# Design Review: A Helical Minibinder Against a RelE/ParE-Family Toxin

The target is a type II toxin-antitoxin system toxin of the RelE/ParE family, possibly a single domain of it.

Target sequence: MTYQVRYEREAQKALKKMDKFQAKVILNWIEKKLVGTDDPRRYGKGLTANKSGYWRYRVGAYRIIADISEQEVTILILSIGHRSEVYK

Starting binder, 64 residues: MDIDLLQSILSNMEDILELLLAAVEKDPGDKELKKIAEDHKGAFFDFSGMVSKVIQEDYKRENQ

Folding the sequences together gives this model.
């Protein structure tokens, strides 16, 4: 079972808004680690402490929030944020 | 340098940061606890910046 990756509108907006080189770095990481994976939870951590049920991946100073659906065999990227936006 | 290990360390530092911030919220008058939380936040920010540079350099080597 191999997962596909999809991007929600807010994640797409974040990628378009950030530095173009940084966006390429993040997208490359997603392609290498997540696209086609049989273990979408190999990297990152669950957000059960936040009670959201979402998954958190990290690319350096950037946090990726995702919804992992076994039913759809899909990692849905919900948001991508810089650490300064998450923790003030 | 093992990027997967560095990212795992960052993930753990973030968990600790969230716990420290929650503890500060429970005891907002505790100045020493606030300072510890702010120092950890600074370390997390500094380390995440370093890891970003390592990942950027790895990207450049693989995508030239």
């Amino acid at each position: 079972m191999t997962y596909q990756v999809r991007y929600e509108r807010e994640a797409q907006k974040a990628l378009k808004k950030m530095d173009k080189f940084q966006a390429k770095v993040i997208l490359n990481w997603i392609e290498k680690k997540l696209v086609g994976t049989d273990d979408p939870r190999r990297y990152g951590k669950g957000l059960t402490a936040n009670k959201s049920g979402y998954w958190r991946y990290r690319v350096g100073a950037y946090r990726i929030i995702a919804d992992i659906s076994e039913q759809e065999v899909t990692i849905l990227i919900l948001s991508i944020g810089h650490r300064s936006e998450v923790y003030k | 340098m093992d990027i997967d290990l560095l990212q795992s360390i960052l993930s753990n530092m973030e968990d600790i940061l969230e716990l420290l911030l929650a503890a500060v919220e429970k005891d907002p008058g505790d100045k020493e606890l606030k300072k510890i939380a702010e120092d950890h936040k600074g370390a997390f920010f500094d380390f995440s910046g370093m890891v970003s540079k390592v990942i950027q350099e790895d990207y450049k080597r693989e995508n030239q």

The binder lays two helices on the target. Helix 1 faces a strongly basic patch: its acidic residues D4, E14, D15 and E18 form salt bridges with target residues K33, K45, R56, R58 and R63. Helix 2 runs from target residues R83, S84, Y87 and K88, past G60 and A61, to a helical surface around F21, V25 and N28. Target residue Y87 sits between the two, touched by side chains from both helices.

The complexes were modelled and the binding effects inferred from those models; nothing here was measured. Each variant was compared with the running best, which at the outset was the starting design.

## S48D

With S48D in place, the binder was predicted to underperform the running best by a wide margin. S48, on helix 2, had packed against target residue A61 and hydrogen-bonded to R83. The model of the variant was too uncertain to show what D48 did instead. An acid might have been expected to suit R83, so charge alone does not explain the loss; the larger side chain may have fitted poorly beside A61. The starting design stayed the running best.

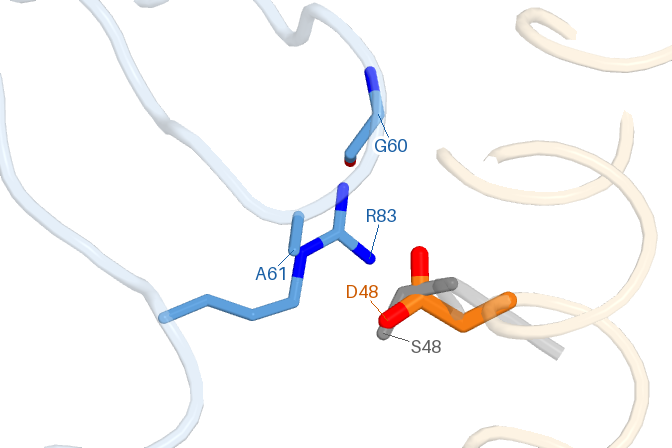
S48D on the binder, with the old side chain in gray, the new one in orange, and target residues G60, A61 and R83 in blue. Each close-up shows one of several predicted models, with close polar atoms joined by dashes; the text follows the consensus of the predictions, so the two can differ.

## I55P/N63D

I55P/N63D likely made the binder much looser than the running best. I55 had packed on target residue V59 from within helix 2, while N63, near the helix end, made only marginal contact with N28. Neither new side chain could be placed reliably. Proline tends to disrupt a helix, which makes I55P the likelier culprit, but the two swaps were not separated. The starting design was kept.

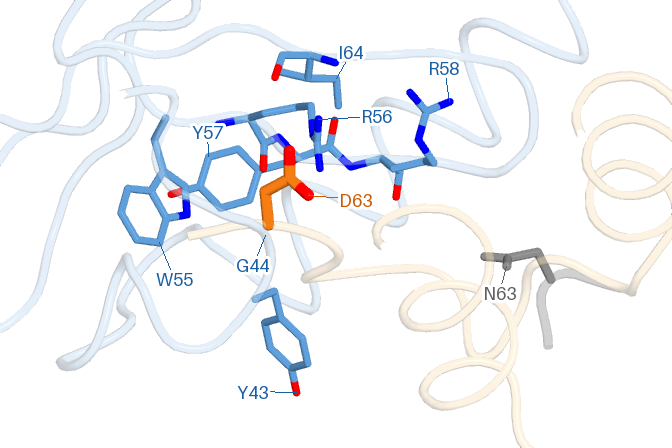
N63D laid onto the earlier design's pose, with target residues including Y43, R56 and R58.

## S48L

As a result of S48L, predicted affinity toward the target was lost, and heavily. The original serine offered a small polar side chain to A61 and R83. Leucine is bigger and cannot hydrogen-bond through its side chain, though the prediction gave no trustworthy view of its contacts. Bulk is a feature it shares with the aspartate tried earlier, so limited space remains a plausible reason. The running best was unchanged.

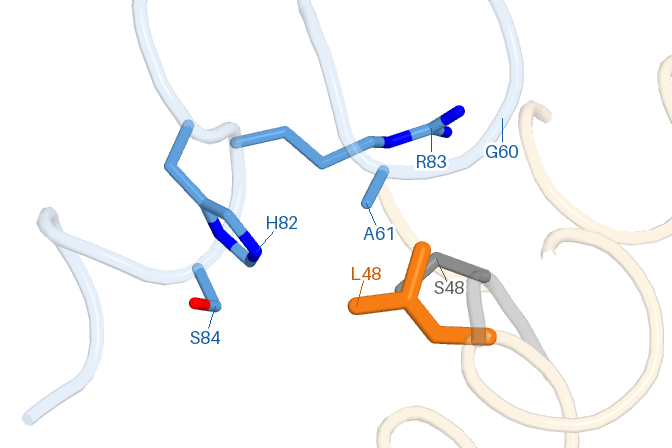
S48L on the binder, with target residues G60, A61, H82, R83 and S84.

## E14Q

With E14Q in place, the binder was expected to fall far short of the running best. E14, on helix 1, had formed salt bridges with target residues R56, R58 and R63, and had also hydrogen-bonded to Y87. Glutamine is similar in size but uncharged, and its placement could not be resolved with confidence. Losing a negative charge among three arginines probably accounts for much of the drop. The starting design remained in front.

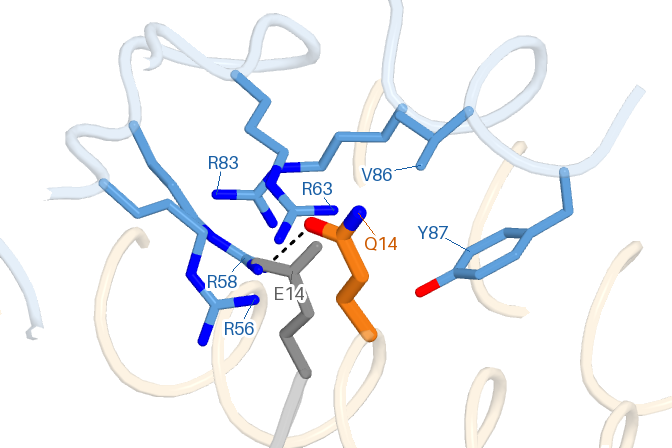
E14Q on the binder, with target residues R56, R58, R63, R83, V86 and Y87.

## N12D/E18Q

N12D/E18Q likely made the binder neither tighter nor looser than the running best. On helix 1, N12's hydrogen bond to target residue K45 became a salt bridge from D12. E18 had held a salt bridge with R63 and touched Y87; Q18 kept only the hydrogen bond to Y87. Some neighboring contacts, including K41's packing on Y87, also went. One charge pairing gained may have offset the one lost, though the pair cannot show this. The variant was not carried forward.

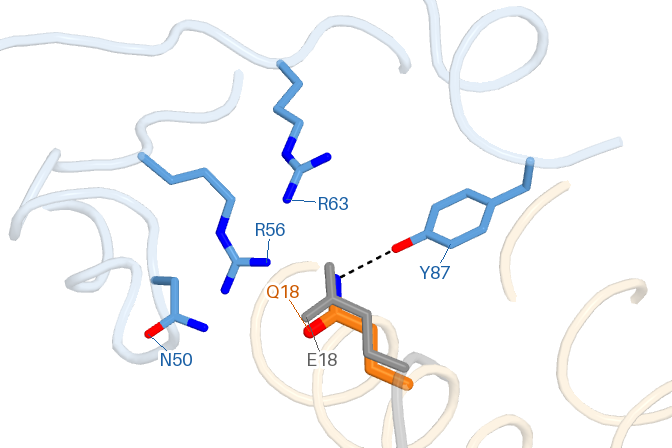
E18Q on the binder, with target residues N50, R56, R63 and Y87.

## N12I

As a result of N12I, predicted affinity toward the target was neither gained nor lost. The asparagine's hydrogen bond to target residue K45 disappeared, and isoleucine found no lasting contact to replace it. That suggests the original bond contributed little, perhaps because other acidic residues on helix 1 already answered the basic patch. The starting design stayed the running best.

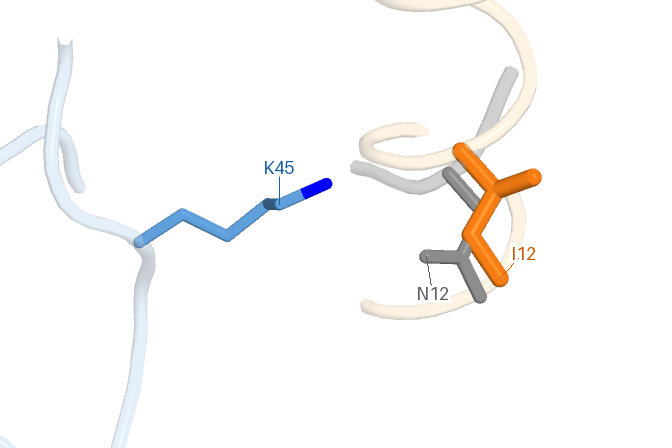
N12I on the binder, with target residue K45.

## K41I

With K41I in place, the binder was predicted to trail the running best by a large margin. At the start of helix 2's contact surface, K41 had packed on target residue Y87 and used its side chain to hydrogen-bond to the backbone of K88. Isoleucine can still offer a greasy surface but cannot make that hydrogen bond, a likely part of the loss. Its own contacts were too poorly defined to read. The running best did not change.

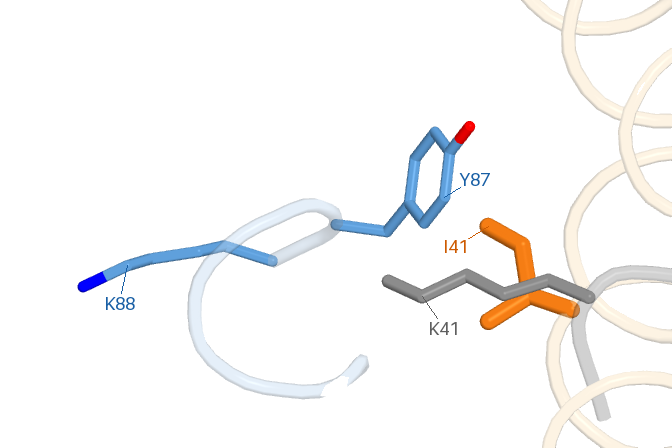
K41I laid onto the earlier design's pose, with target residues Y87 and K88.

## Y59W/K60V

Y59W/K60V likely made the binder looser than the running best. Near the end of helix 2, Y59 had packed on target residues F21, K24, V25 and N28, and W59 reached the same four. K60 had packed on F21, and V60 did too. The contacts therefore do not explain the decline, and nothing shows which swap was responsible. The starting design was retained.

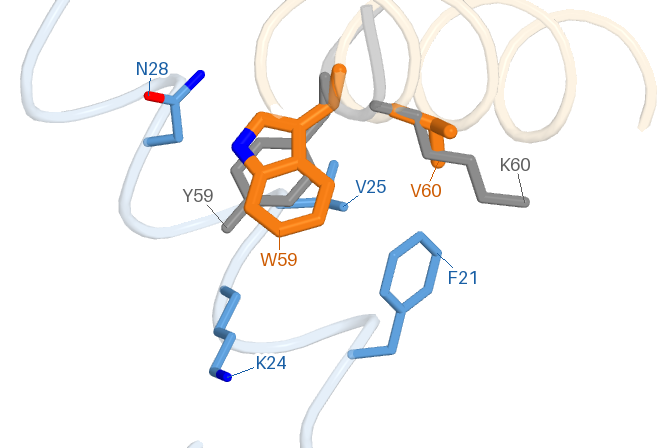
Y59W and K60V on the binder, with target residues F21, K24, V25 and N28.

## Q7N

As a result of Q7N, predicted affinity toward the target was gained. Q7, on helix 1, had used its side chain to hydrogen-bond to the backbone of target residues R58 and G60. The shorter N7 kept both bonds and also packed on R58, while D4 on the binder newly packed on Y43. The better fit of a shorter amide is a reasonable inference, though the contact changes were small. Q7N became the running best and was carried into every later variant.

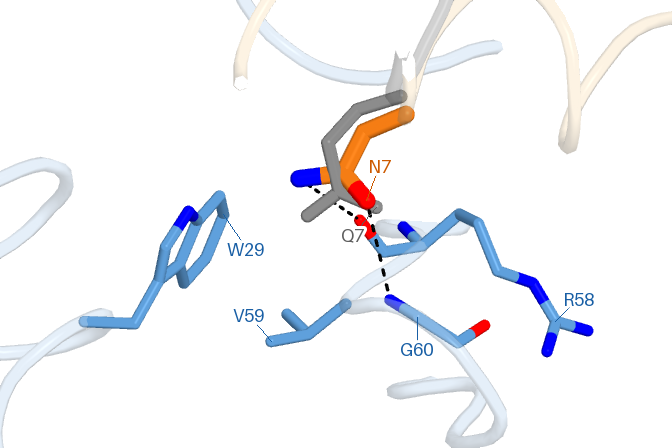
Q7N on the binder, with target residues W29, R58, V59 and G60.

## D15Q

With D15Q in place, the binder was modelled as far weaker than the running best. D15, on helix 1, had made salt bridges with target residues K45 and R56. Glutamine keeps the polarity but gives up the charge, and no dependable position emerged for it. As with E14Q, removing an acid from this basic patch probably hurt. The Q7N design remained the running best.

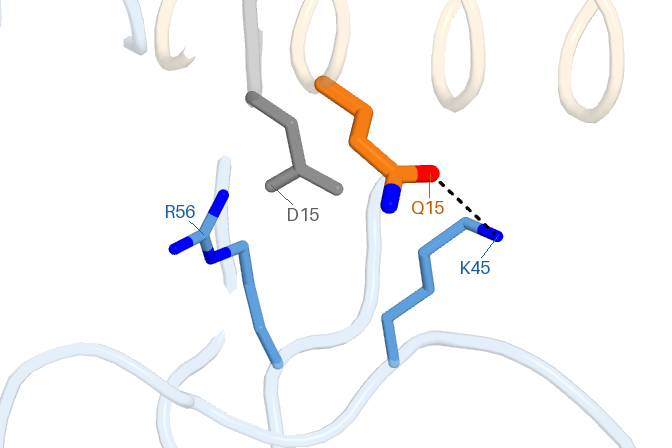
D15Q on the binder, with target residues K45 and R56.

## L17A

L17A likely made the binder looser than the running best. L17, on helix 1, had packed on target residue Y87; the much smaller alanine had no steady contact. The damage spread, as binder residues E18 and L21 also lost their contacts with Y87. Too little side chain to cover the tyrosine is the simplest explanation. The variant was set aside.

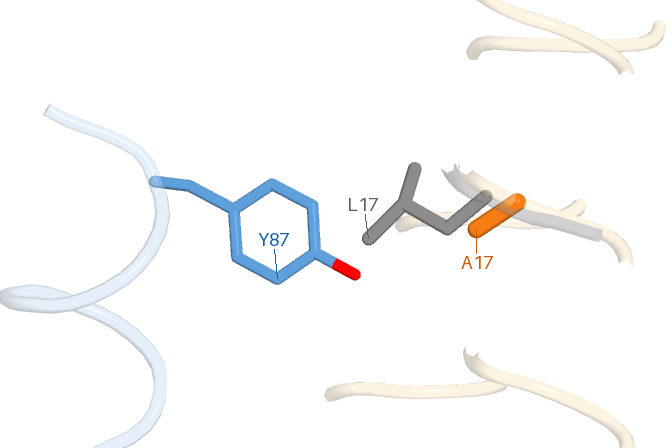
L17A on the binder, with target residue Y87.

## K41E

As a result of K41E, some predicted affinity toward the target was lost. In the running best, K41's side chain hydrogen-bonded to the backbone of target residues Y87 and K88 and packed on Y87. E41 kept only a faint touch on Y87, and nearby F44 and F45 each gave up a contact. Together with K41I, this suggests that the lysine's hydrogen bonding mattered here. The Q7N design was kept.

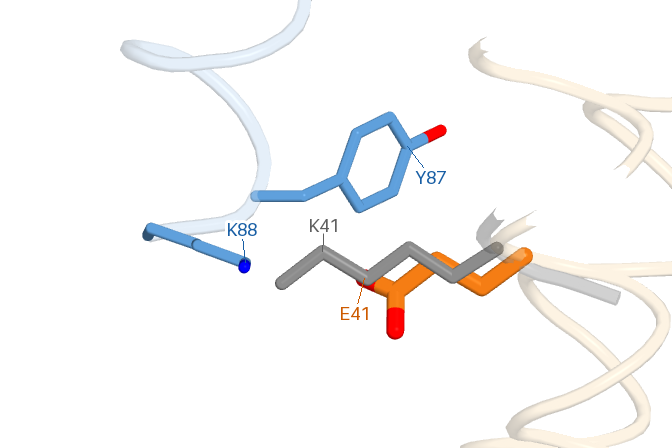
K41E on the binder, with target residues Y87 and K88.

## L10F/F44W

With L10F/F44W in place, the binder was predicted to underperform the running best badly. L10 on helix 1 had packed on target residues R58 and G60; F44 on helix 2 had packed on R58, R83 and Y87. Both swaps added bulk around R58, so crowding is possible, but the model gave no clear placement for either and the swaps were never split. The running best was unchanged.

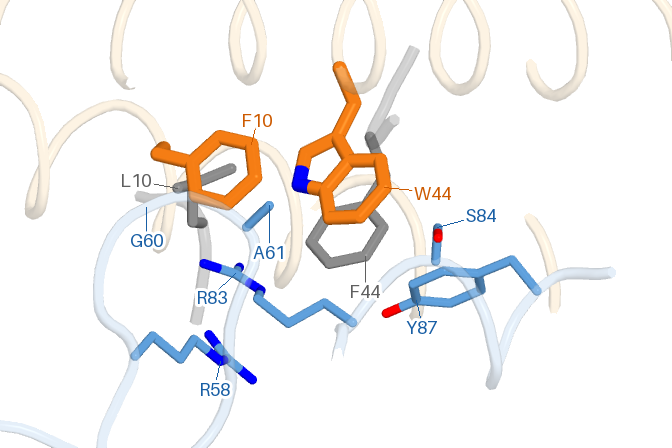
L10F and F44W on the binder, with target residues R58, G60, A61, R83, S84 and Y87.

## F45Q/Q56M

F45Q/Q56M likely made the binder neither tighter nor looser than the running best. F45 had packed on target residues R83, S84 and Y87; Q45 instead hydrogen-bonded to the backbone of S84 and Y87. M56 kept the packing on F21 but lost Q56's bond to Q22. Elsewhere, E14 and E18 gained salt bridges with R83 as E14 lost its one with R56. These exchanges may have balanced out, with neither swap's share known. The variant was not adopted.

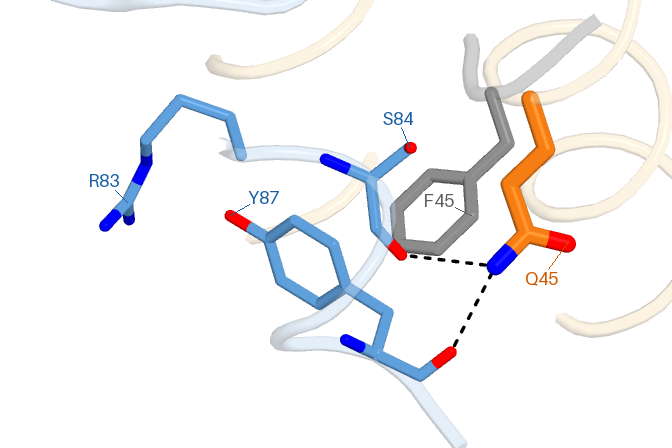
F45Q on the binder, with target residues R83, S84 and Y87.

## N63R

As a result of N63R, predicted affinity toward the target was neither gained nor lost. N63 had only grazed target residue N28, and R63 on the binder made no lasting contact. Neighboring E62 picked up a hydrogen bond to N28 and packing on K32, without a visible benefit. The position probably lies at the margin of the interface. The Q7N design stayed in front.

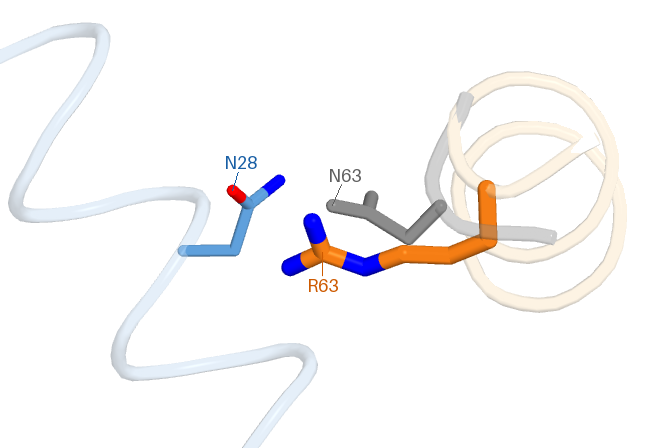
N63R on the binder, with target residue N28.

## N12E/I55E

With N12E/I55E in place, the binder was expected to do far worse than the running best. N12 had hydrogen-bonded to target residue K45, and I55 had packed on V59. Neither glutamate settled into a reliable modelled position. Putting a charge where I55 met a greasy valine is the likelier problem, since position 12 had tolerated other changes, but this pair cannot prove it. The running best was retained.

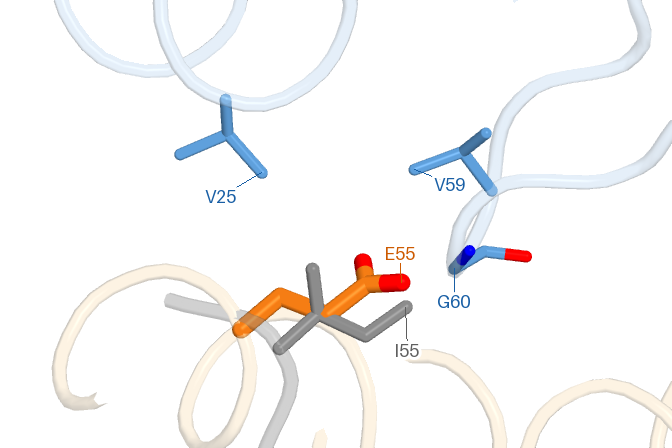
I55E on the binder, with target residues V25, V59 and G60.

## L10A/S52W

L10A/S52W likely made the binder tighter than the running best. A10 kept little more than a graze on target residue R58, where L10 had packed on R58 and G60. On helix 2, S52 had made one hydrogen bond to the backbone of A61; W52 packed across Q22, V25, I26, V59, G60, A61 and Y62. That broad aromatic contact is the probable source of the gain, although the swaps were not tested apart. The pair joined Q7N in the new running best.

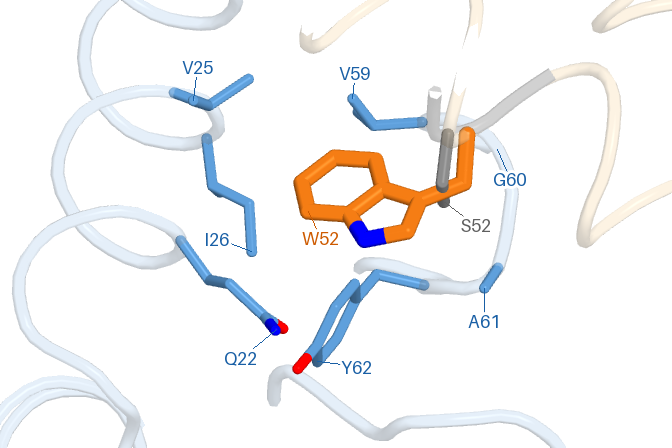
S52W on the binder, with target residues Q22, V25, I26, V59, G60, A61 and Y62.

## F45M

As a result of F45M, predicted affinity toward the target was lost to a moderate degree. M45 kept the backbone hydrogen bond to target residue R83 and the packing on R83 and Y87, but lost contact with S84. K41 lost its hydrogen bond to the backbone of Y87, while S11 gained one to R56. Methionine is not aromatic, which may have weakened the packing. The variant was not carried forward.

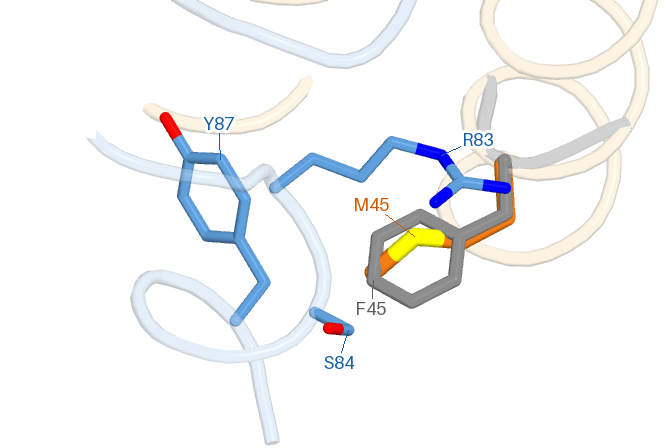
F45M on the binder, with target residues R83, S84 and Y87.

## The Final Design

The overall best was the starting design with Q7N/L10A/S52W, predicted to bind far better than the start. Its modelled interface was confident, but whether it binds in reality is unknown.

Final binder: MDIDLLNSIASNMEDILELLLAAVEKDPGDKELKKIAEDHKGAFFDFSGMVWKVIQEDYKRENQ

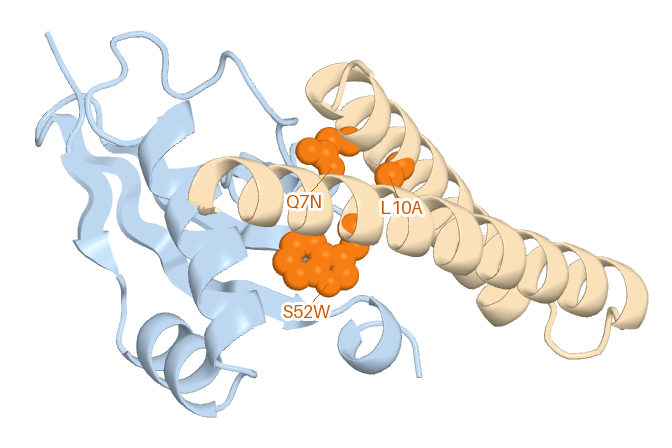
The whole final complex, with the target in pale blue, the binder in pale orange, and the side chains that differ from the start as orange spheres.

## What This Target Wants From a Binder

The predictions favor acids on helix 1 against the target's basic patch. E14 and D15 looked essential as charged residues, since neutral glutamine cost a great deal at each. E18 is less certain: its change to glutamine was tolerated, but only alongside N12D. Position 12 itself looked permissive, and position 7 favored a short amide that can reach the backbone of target residues R58 and G60.

Around target residue Y87, the predictions favor leucine at 17 and lysine at 41; alanine at 17 and either isoleucine or glutamate at 41 did worse. Phenylalanine at 45 beat methionine, while glutamine there broke even only in company with Q56M. F44 packs nearby, but its replacement by tryptophan was never judged alone.

Along the middle of helix 2, position 48 favored serine, and both larger replacements fared very poorly. One turn on, a broad aromatic at 52 appears to suit the surface formed by target residues V25, I26, V59 and Y62, with the caveat that it arrived together with L10A. I55 is best left greasy and helix-friendly: proline and glutamate both appeared in heavily losing pairs, though neither was isolated.

Toward the end of helix 2, Y59 and K60 are sensible to keep, since changing both together hurt for reasons the contacts do not reveal. Position 63 offered little leverage with arginine. Overall, the predictions favor keeping the acids facing the basic patch, preserving the contacts around Y87, and adding bulk only where the target offers a broad surface to receive it.